# Minibinder mutations against the IS66 accessory protein TnpB

The target was the IS66 family insertion sequence element accessory protein TnpB.

Target sequence: MIRVDSIWLATEPMDMRAGTETALARVVAVFGAANPHCAYLFANRRANRMKVLVHDGVGIWLAARRLNQGRFFWPGVRHGSEVELDAEQLQALVLGLPWQRVGAGGIISVL

Starting binder: MAKAFFDGNYFAVYFSDGDFIRFRFYSDEYKEEIEKLYEKIKEKLEEGKEEEAFQVFLSFLISLARGENQ

Predicted complex (target, then binder):
């Protein structure tokens, strides 16, 4: 069954020139493993580019996204080395929107 | 120029700005569902609608996270 049960964000920057194998190695280094049904999020130091690595149970996705203006709302290391997101927070983050107020009762609707 | 290809075990989408989506199958399970996703993305690229193509992928990812896929 393809699904995502957990979404993890790494607060430390990653070099965005990394390919799939290097991104997998980074997931293992930061999170201990690349587990099935997990998504892992990384950004560069400027937070204007990000990558999502997803193990959906049947394969590995790697997606790269950037913003032409501004930057993704990436939490700093003061929030720990990793932060868990829910689906609505992931959606807002990837759209380049504030996401930390999204969730139970604080959902931000976008067009 | 945006580009999509699929060789049976890998699919890749490259956007004009250097963004991308890549997928590698580990198994043949759900291959038809992933192929349908690829075709939807490719259709949007052929229409010149790159942001809509990315939104197709994002909607798919969010549906996996919400448990809405079957």
């Amino acid at each position: 069954m393809i699904r995502v049960d957990s979404i993890w964000l790494a607060t430390e920057p990653m070099d965005m020139r990394a390919g799939t194998e290097t991104a997998l190695a980074r997931v293992v280094a930061v999170f201990g493993a690349a587990n099935p049904h997990c998504a892992y999020l990384f950004a560069n130091r400027r937070a204007n580019r990000m990558k999502v690595l997803v193990h959906d149970g049947v394969g590995i996705w790697l997606a790269a996204r950037r913003l032409n203006q501004g930057r993704f709302f990436w939490p700093g290391v003061r929030h720990g080395s990793e932060v868990e997101l829910d689906a609505e927070q992931l959606q807002a983050l990837v759209l380049g929107l504030p996401w930390q107020r999204v969730g139970a009762g604080g959902i931000i609707s976008v067009l | 120029m945006a580009k999509a290809f699929f060789d049976g075990n890998y699919f890749a989408v490259y956007f004009s700005d250097g963004d991308f989506i890549r997928f590698r199958f580990y198994s043949d399970e759900y291959k038809e569902e992933i192929e349908k996703l690829y075709e939807k993305i490719k259709e949007k690229l052929e229409e010149g609608k790159e942001e809509e193509a990315f939104q197709v992928f994002l909607s798919f990812l969010i549906s996996l996270a919400r448990g809405e896929n079957q």

All structures and effects described here were computed, and none has been confirmed by experiment.

## D19->Y, F20->Y and Y26->P

This variant was predicted to bind far more weakly, so the start remained the working design. It had no reliable pose, leaving only the original contacts as clues. Binder D19 had formed a salt bridge with target R65, while F20 and Y26 had made backbone hydrogen bonds to target A64 and V58. Proline lacks an amide hydrogen and may have disturbed that pairing, although no mutation was tested alone.

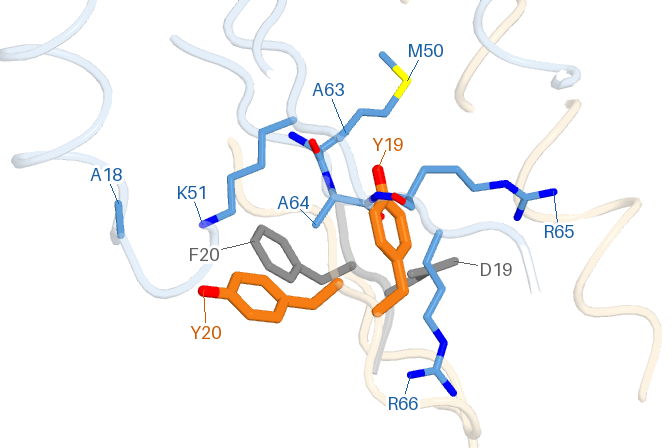
F20->Y and D19->Y near target K51, A64, R65 and R66, with the variant laid onto the earlier pose (old side chains gray, new ones orange, target residues blue). In every panel, a dashed line is a polar contact in that particular model; some don't hold up in repeat predictions, and the text doesn't count them.

## F11->W, Q55->F and F60->A

Predicted affinity decreased, and the mutations were dropped. Binder W11 still rested on target W61, and F55 made fuller contact with target L95. Alanine at 60, however, gave up the phenylalanine's packing against target I2 and W61, a plausible source of the loss.

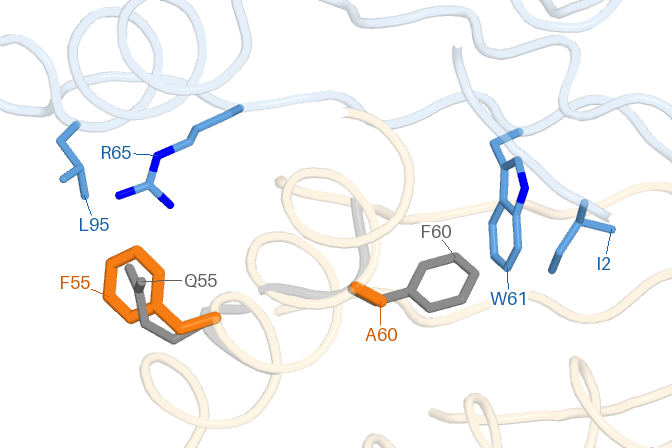
F60->A and Q55->F with target I2, W61, R65 and L95.

## R22->E and F23->H

The modelled interaction got stronger, and this variant became the working design. Both positions lie in the binder's third strand, which paired with the target's strand around L62. E22 kept its backbone bond to target L62, packed against that residue and added a hydrogen bond to target T20. H23 preserved the ring contacts with target G59, I60 and W61 while hydrogen bonding to D56. The pair seems to have added polar contacts at little cost in packing.

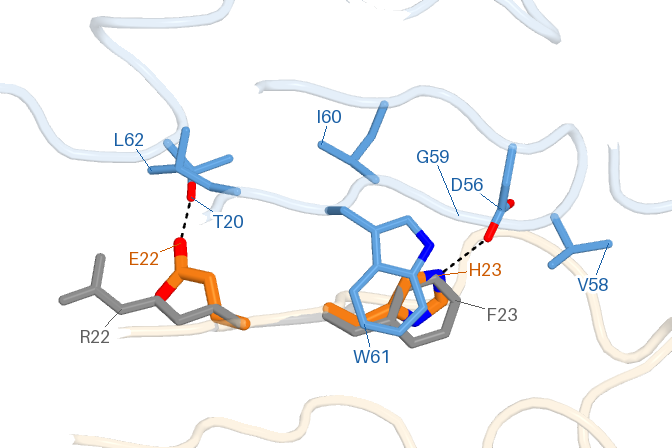
F23->H and R22->E with target T20, D56 and G59 to L62.

## F54->E and F57->M

Together these second-helix mutations were expected to reduce affinity sharply, and they were discarded. Binder E54 formed a salt bridge with target R65, but binder E51 lost its own, and the old ring's contact with target V94 vanished. M57 did not replace the phenylalanine's packing on target W61 and A63. A relocated salt bridge was probably poor compensation for two aromatic rings.

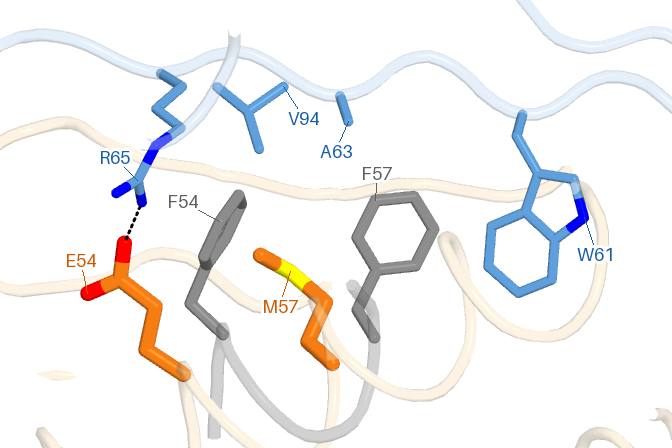
F54->E and F57->M with target W61, A63, R65 and V94.

## F11->Y, F57->Y and N69->Q

This combination ranked lower and was set aside. Binder Y11 lost steady contact with target W61, whereas Y57 stayed against W61 and A63, and Q69 settled onto target I2. The lost contact may have mattered, as may a new hydroxyl in nonpolar surroundings.

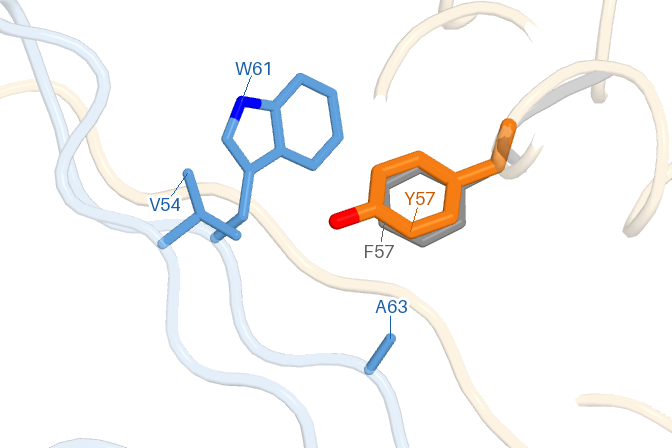
F57->Y with target V54, W61 and A63.

## D17->M and S27->A

Predicted affinity fell steeply with these loop mutations, and neither was kept. Binder M17 made a backbone hydrogen bond to target R66, which D17 had only grazed. A27 retained its backbone bond to target V58 but stopped packing against it. Farther away, the binder's second helix lost contacts with target V4, V94 and L95. The local changes do not readily explain so large an effect.

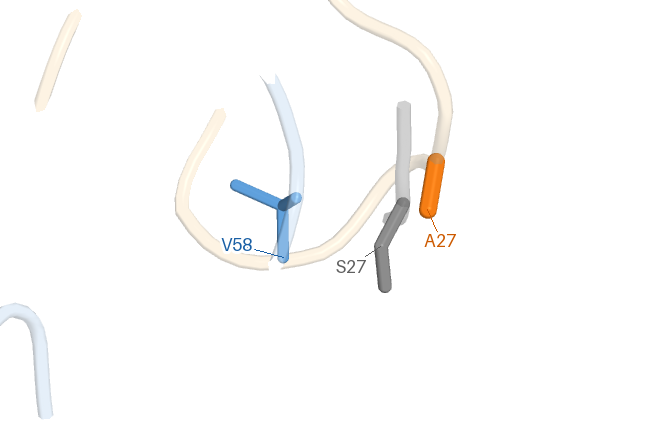
S27->A beside target V58.

## F20->N, E22->I and E51->I

The variant was predicted to bind much more weakly and went no further. Binder positions 20 and 22 kept their backbone bonds, but N20 lost the ring's packing on target K51, L62 and A64, and I22 could not hydrogen bond to target T20. Binder I51 also gave up the salt bridge to target R65. Strand pairing alone appeared insufficient without these side-chain contacts.

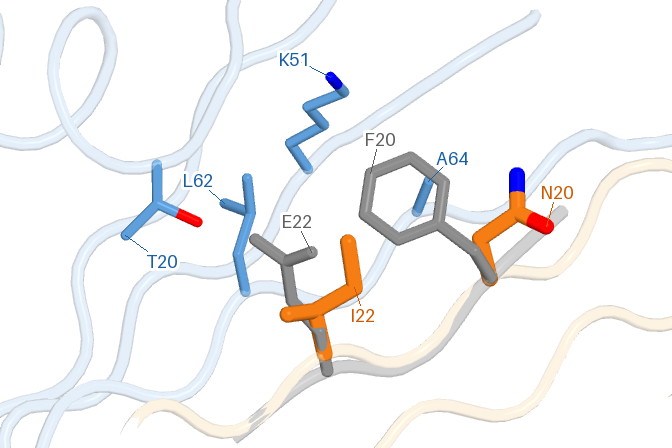
F20->N and E22->I with target T20, K51, L62 and A64.

## F20->I, E22->M and R66->N

The modelled interaction got weaker, leaving the working design unchanged. Although hydrophobic, binder I20 did not reproduce the phenylalanine's packing, suggesting that the ring's reach and shape mattered. M22 lost the hydrogen bond to target T20, and binder N66 lost the arginine's salt bridge to target E88.

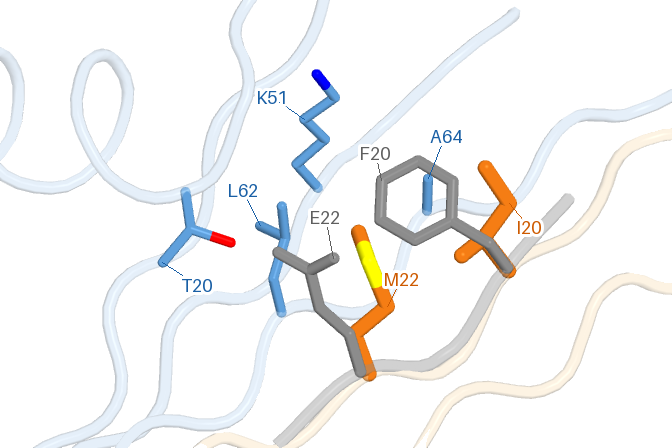
E22->M and F20->I with target T20, K51, L62 and A64.

## E22->R, H23->R and R24->N

Predicted affinity was essentially unchanged, and the variant was not adopted. Binder R22 lost the bond to target T20. R23 formed a salt bridge with target D56 and still touched W61, but no longer covered G59 and I60. N24 maintained the backbone bond to target I60. Gains and losses may have cancelled.

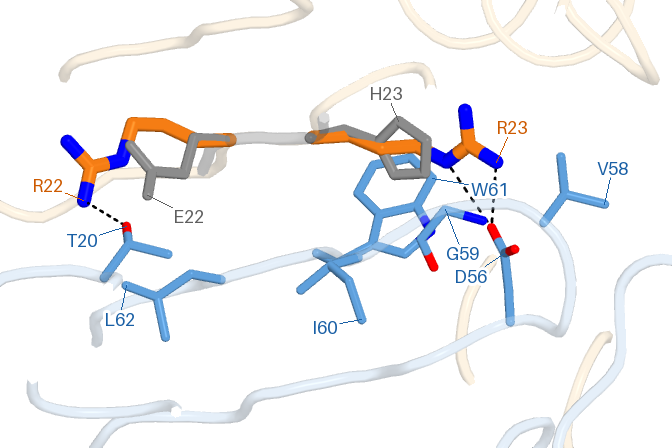
H23->R and E22->R with target T20, D56 and V58 to L62.

## A65->F

On its own, this mutation ranked far lower and was rejected. Binder A65, late in the second helix, had sat against target V4 and A87. Phenylalanine also reached target I7 and L90, but binder R66 lost its salt bridge to target E88. Despite the extra contacts, the ring probably crowded a site suited to a methyl group.

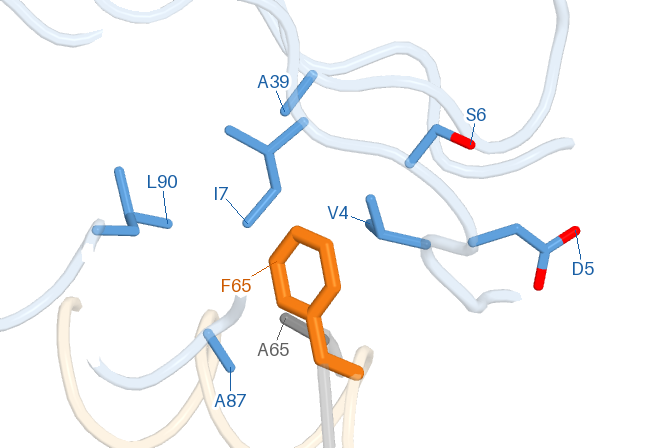
A65->F with target V4, I7, A87 and L90.

## I41->M

This mutation was expected to enhance affinity and entered the working design. Isoleucine, in the binder's first helix, had made no steady target contact, and methionine only brushed target W61. Elsewhere, binder D19 gained a salt bridge to target R66, and binder I62 regained contact with target A87. The longer, flexible side chain may have helped indirectly by adjusting the binder's packing.

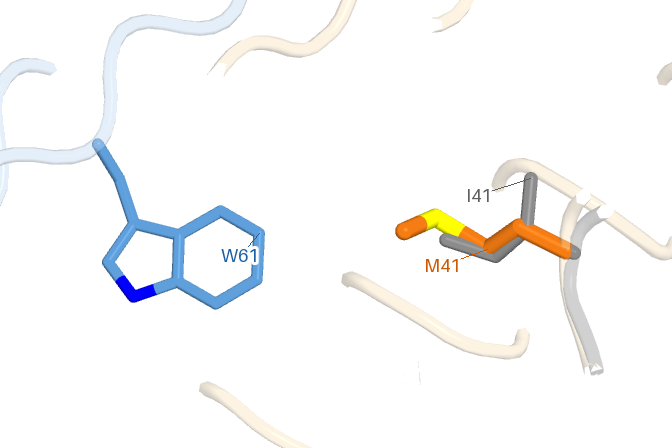
I41->M near target W61.

## I21->V and H23->M

The modelled interaction got much weaker, and the pair was abandoned. The binder shifted on the target, with V21 meeting target R65 where I21 had met W61. Binder M23 retained contact with W61 but lost target G59, I60 and the hydrogen bond to D56. Binder F11 also left W61. These side chains may have helped hold the strand in place.

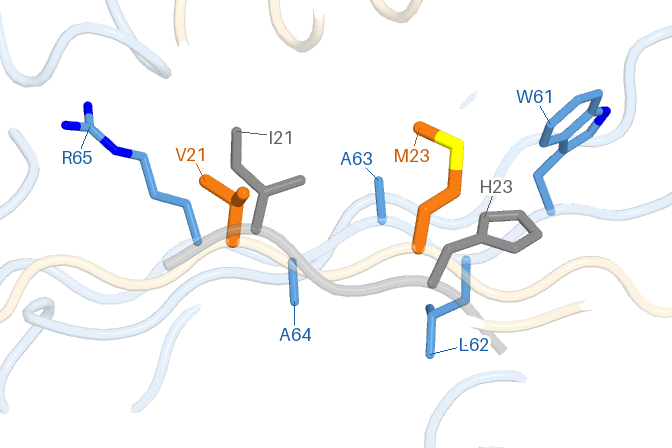
H23->M and I21->V with target W61 to R65, the old binder laid onto the new pose.

## A65->M

Methionine here caused a large decrease in predicted affinity, so alanine stayed. Binder M65 added target I7 and D86 to the existing V4 and A87 contacts. As with phenylalanine, touching more residues did not help, suggesting that even a flexible side chain was too bulky.

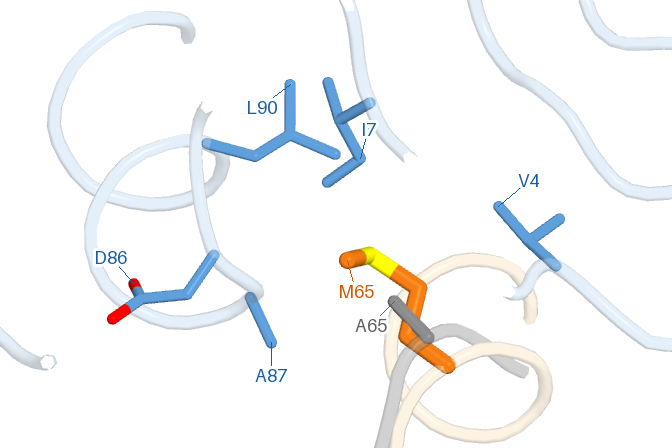
A65->M with target V4, I7, D86, A87 and L90.

## D19->T and E22->L

This variant ranked far below the working design and was dropped. Binder D19 had packed along target A64, R65 and R66, forming both a salt bridge and a hydrogen bond with R66. Threonine kept only the R65 contact. Binder L22 retained its backbone bond but lost the side-chain contacts with target T20 and L62. Removing either acid, or both, could have been responsible.

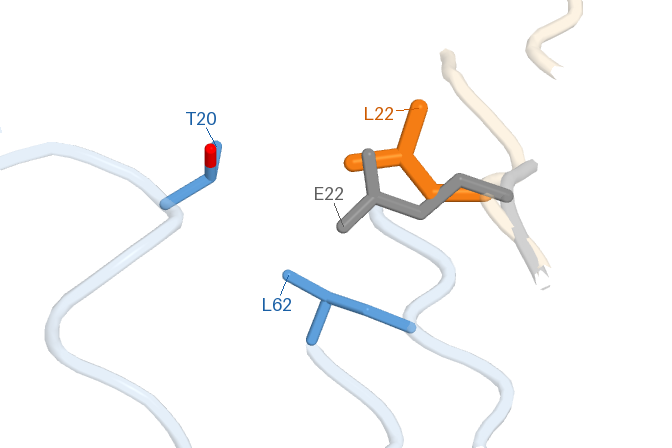
E22->L with target T20 and L62.

## E33->K and N69->S

Predicted affinity held about level, and neither mutation was carried forward. Binder K33 touched target I2 as glutamate had, while S69 lost only a marginal contact with it. The salt bridge to target R66 passed from binder D19 to D17. The I2 contact seemed indifferent to the charge at 33.

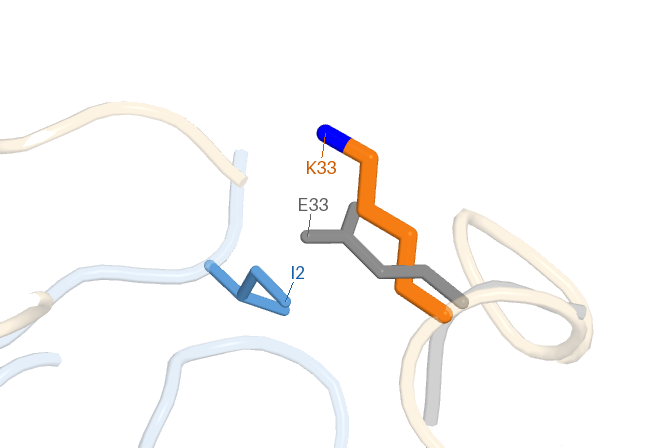
E33->K beside target I2.

## H23->Y, R24->N and Y26->W

The variant was predicted to bind more tightly and became the working design. Binder Y23 kept the hydrogen bond to target D56 and the packing on G59, I60 and W61, and now packed against D56 too. N24 preserved the backbone bond to target I60. In the adjoining loop, W26 extended the tyrosine's packing to target H55 and V58. The larger rings plausibly covered this surface better, though their contributions were not separated.

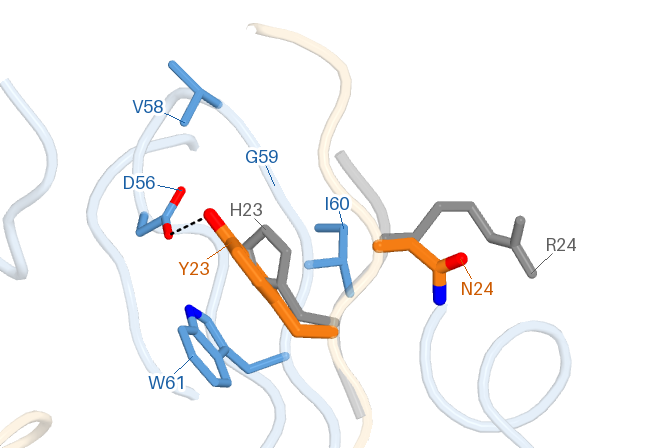
H23->Y and R24->N with target D56 and V58 to W61.

## F54->L

Leucine was expected to reduce affinity and was not retained. It still touched target R65 but fell short of V94, while binder L58 and L61 lost target L95 and V54. Glutamate at 54 had been accompanied by the same losses, suggesting that phenylalanine helped seat the whole helix.

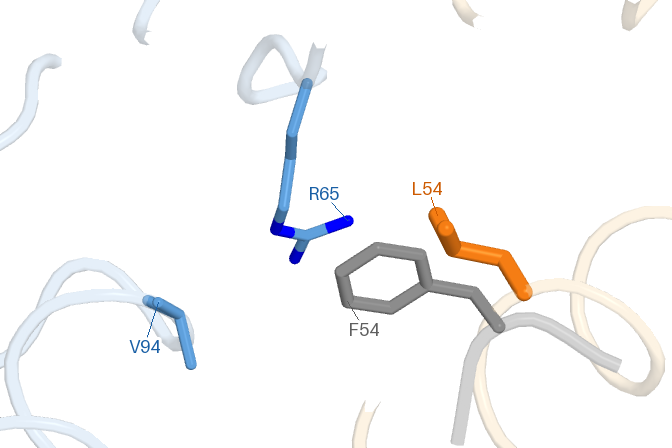
F54->L with target R65 and V94.

## Y30->V, L37->W and A65->M

Predicted affinity decreased, and all three mutations were discarded. Binder V30 kept contact with target V58 but lost the tyrosine's hydrogen bond to the M1 backbone and its packing on M1 and I2. Binder W37 lost the leucine's contact with target W61. M65 again reached target I7, and also L90, so crowding may have contributed.

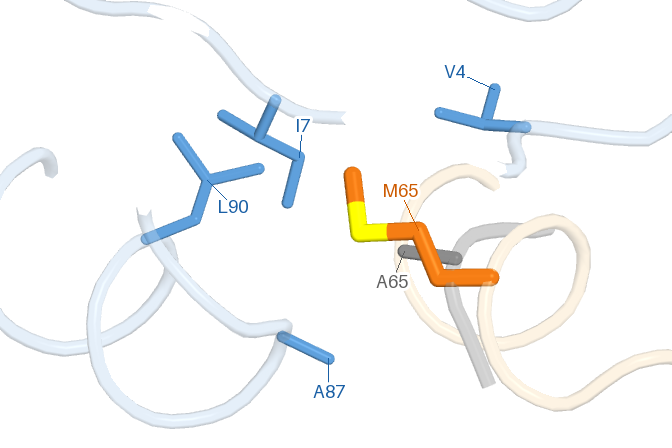
A65->M with target V4, I7, A87 and L90.

## Y23->R

This single mutation ranked far lower, and tyrosine was kept. Binder R23 formed a salt bridge with target D56 and touched W61, but lost the packing on D56, G59 and I60. Arginine had been tolerated earlier, but in place of histidine and alongside other mutations. Against tyrosine, the charge pair apparently could not make up for the missing ring.

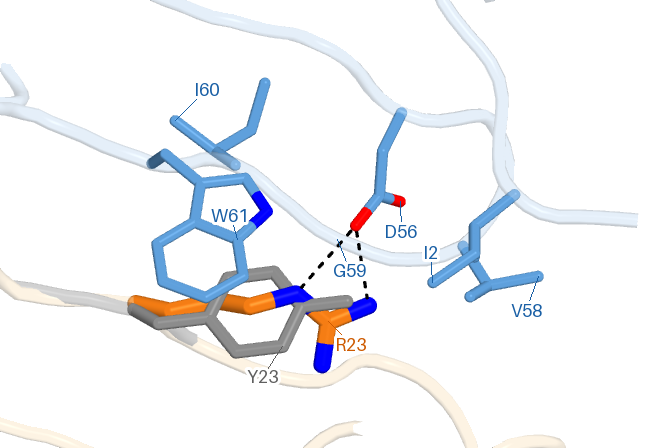
Y23->R with target I2, D56 and V58 to W61.

## What the predictions favor

The best design carried R22->E, F23->Y, R24->N, Y26->W and I41->M. It ranked far above the start and had a confidently predicted interface.

Final binder: MAKAFFDGNYFAVYFSDGDFIEYNFWSDEYKEEIEKLYEKMKEKLEEGKEEEAFQVFLSFLISLARGENQ

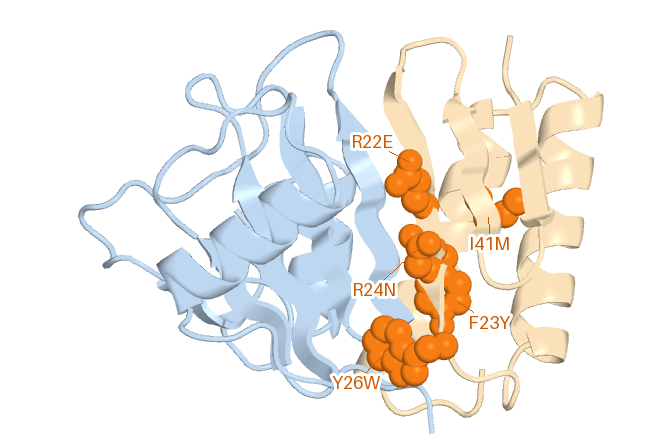
The final complex, with the target pale blue, the binder pale orange and side chains that differ from the start as orange spheres.

The predictions favored a binder strand and loop whose backbone paired with target A64, L62, I60 and V58, through positions 20, 22, 24 and 26. Along this stretch, the preferred side chains were phenylalanine at 20, a large aromatic at 26, and a ring at 23 able to hydrogen bond to target D56. Glutamate at 22 supplied a bond to target T20, although arginine was tolerated in one combination.

Target W61 was a hydrophobic hub, met by binder F11, I21, Y23, I34, L37, F57 and F60, with methionine favored nearby at 41. The binder's second helix covered target V94, L95, L90 and A87 with F54, L58, L61 and I62, while binder Y30 and L64 held the target's N-terminus. At the edges, the best design kept binder D19 and E51 by the target's R65 and R66, and binder R66 opposite target E88, though none of these was tested alone.

The clearest things to avoid, judging from single mutations, were bulk at binder position 65, leucine in place of F54 and arginine in place of Y23. More contacts or a new salt bridge did not reliably raise predicted affinity, and the models generally preferred well-fitted rings and an undisturbed strand pairing.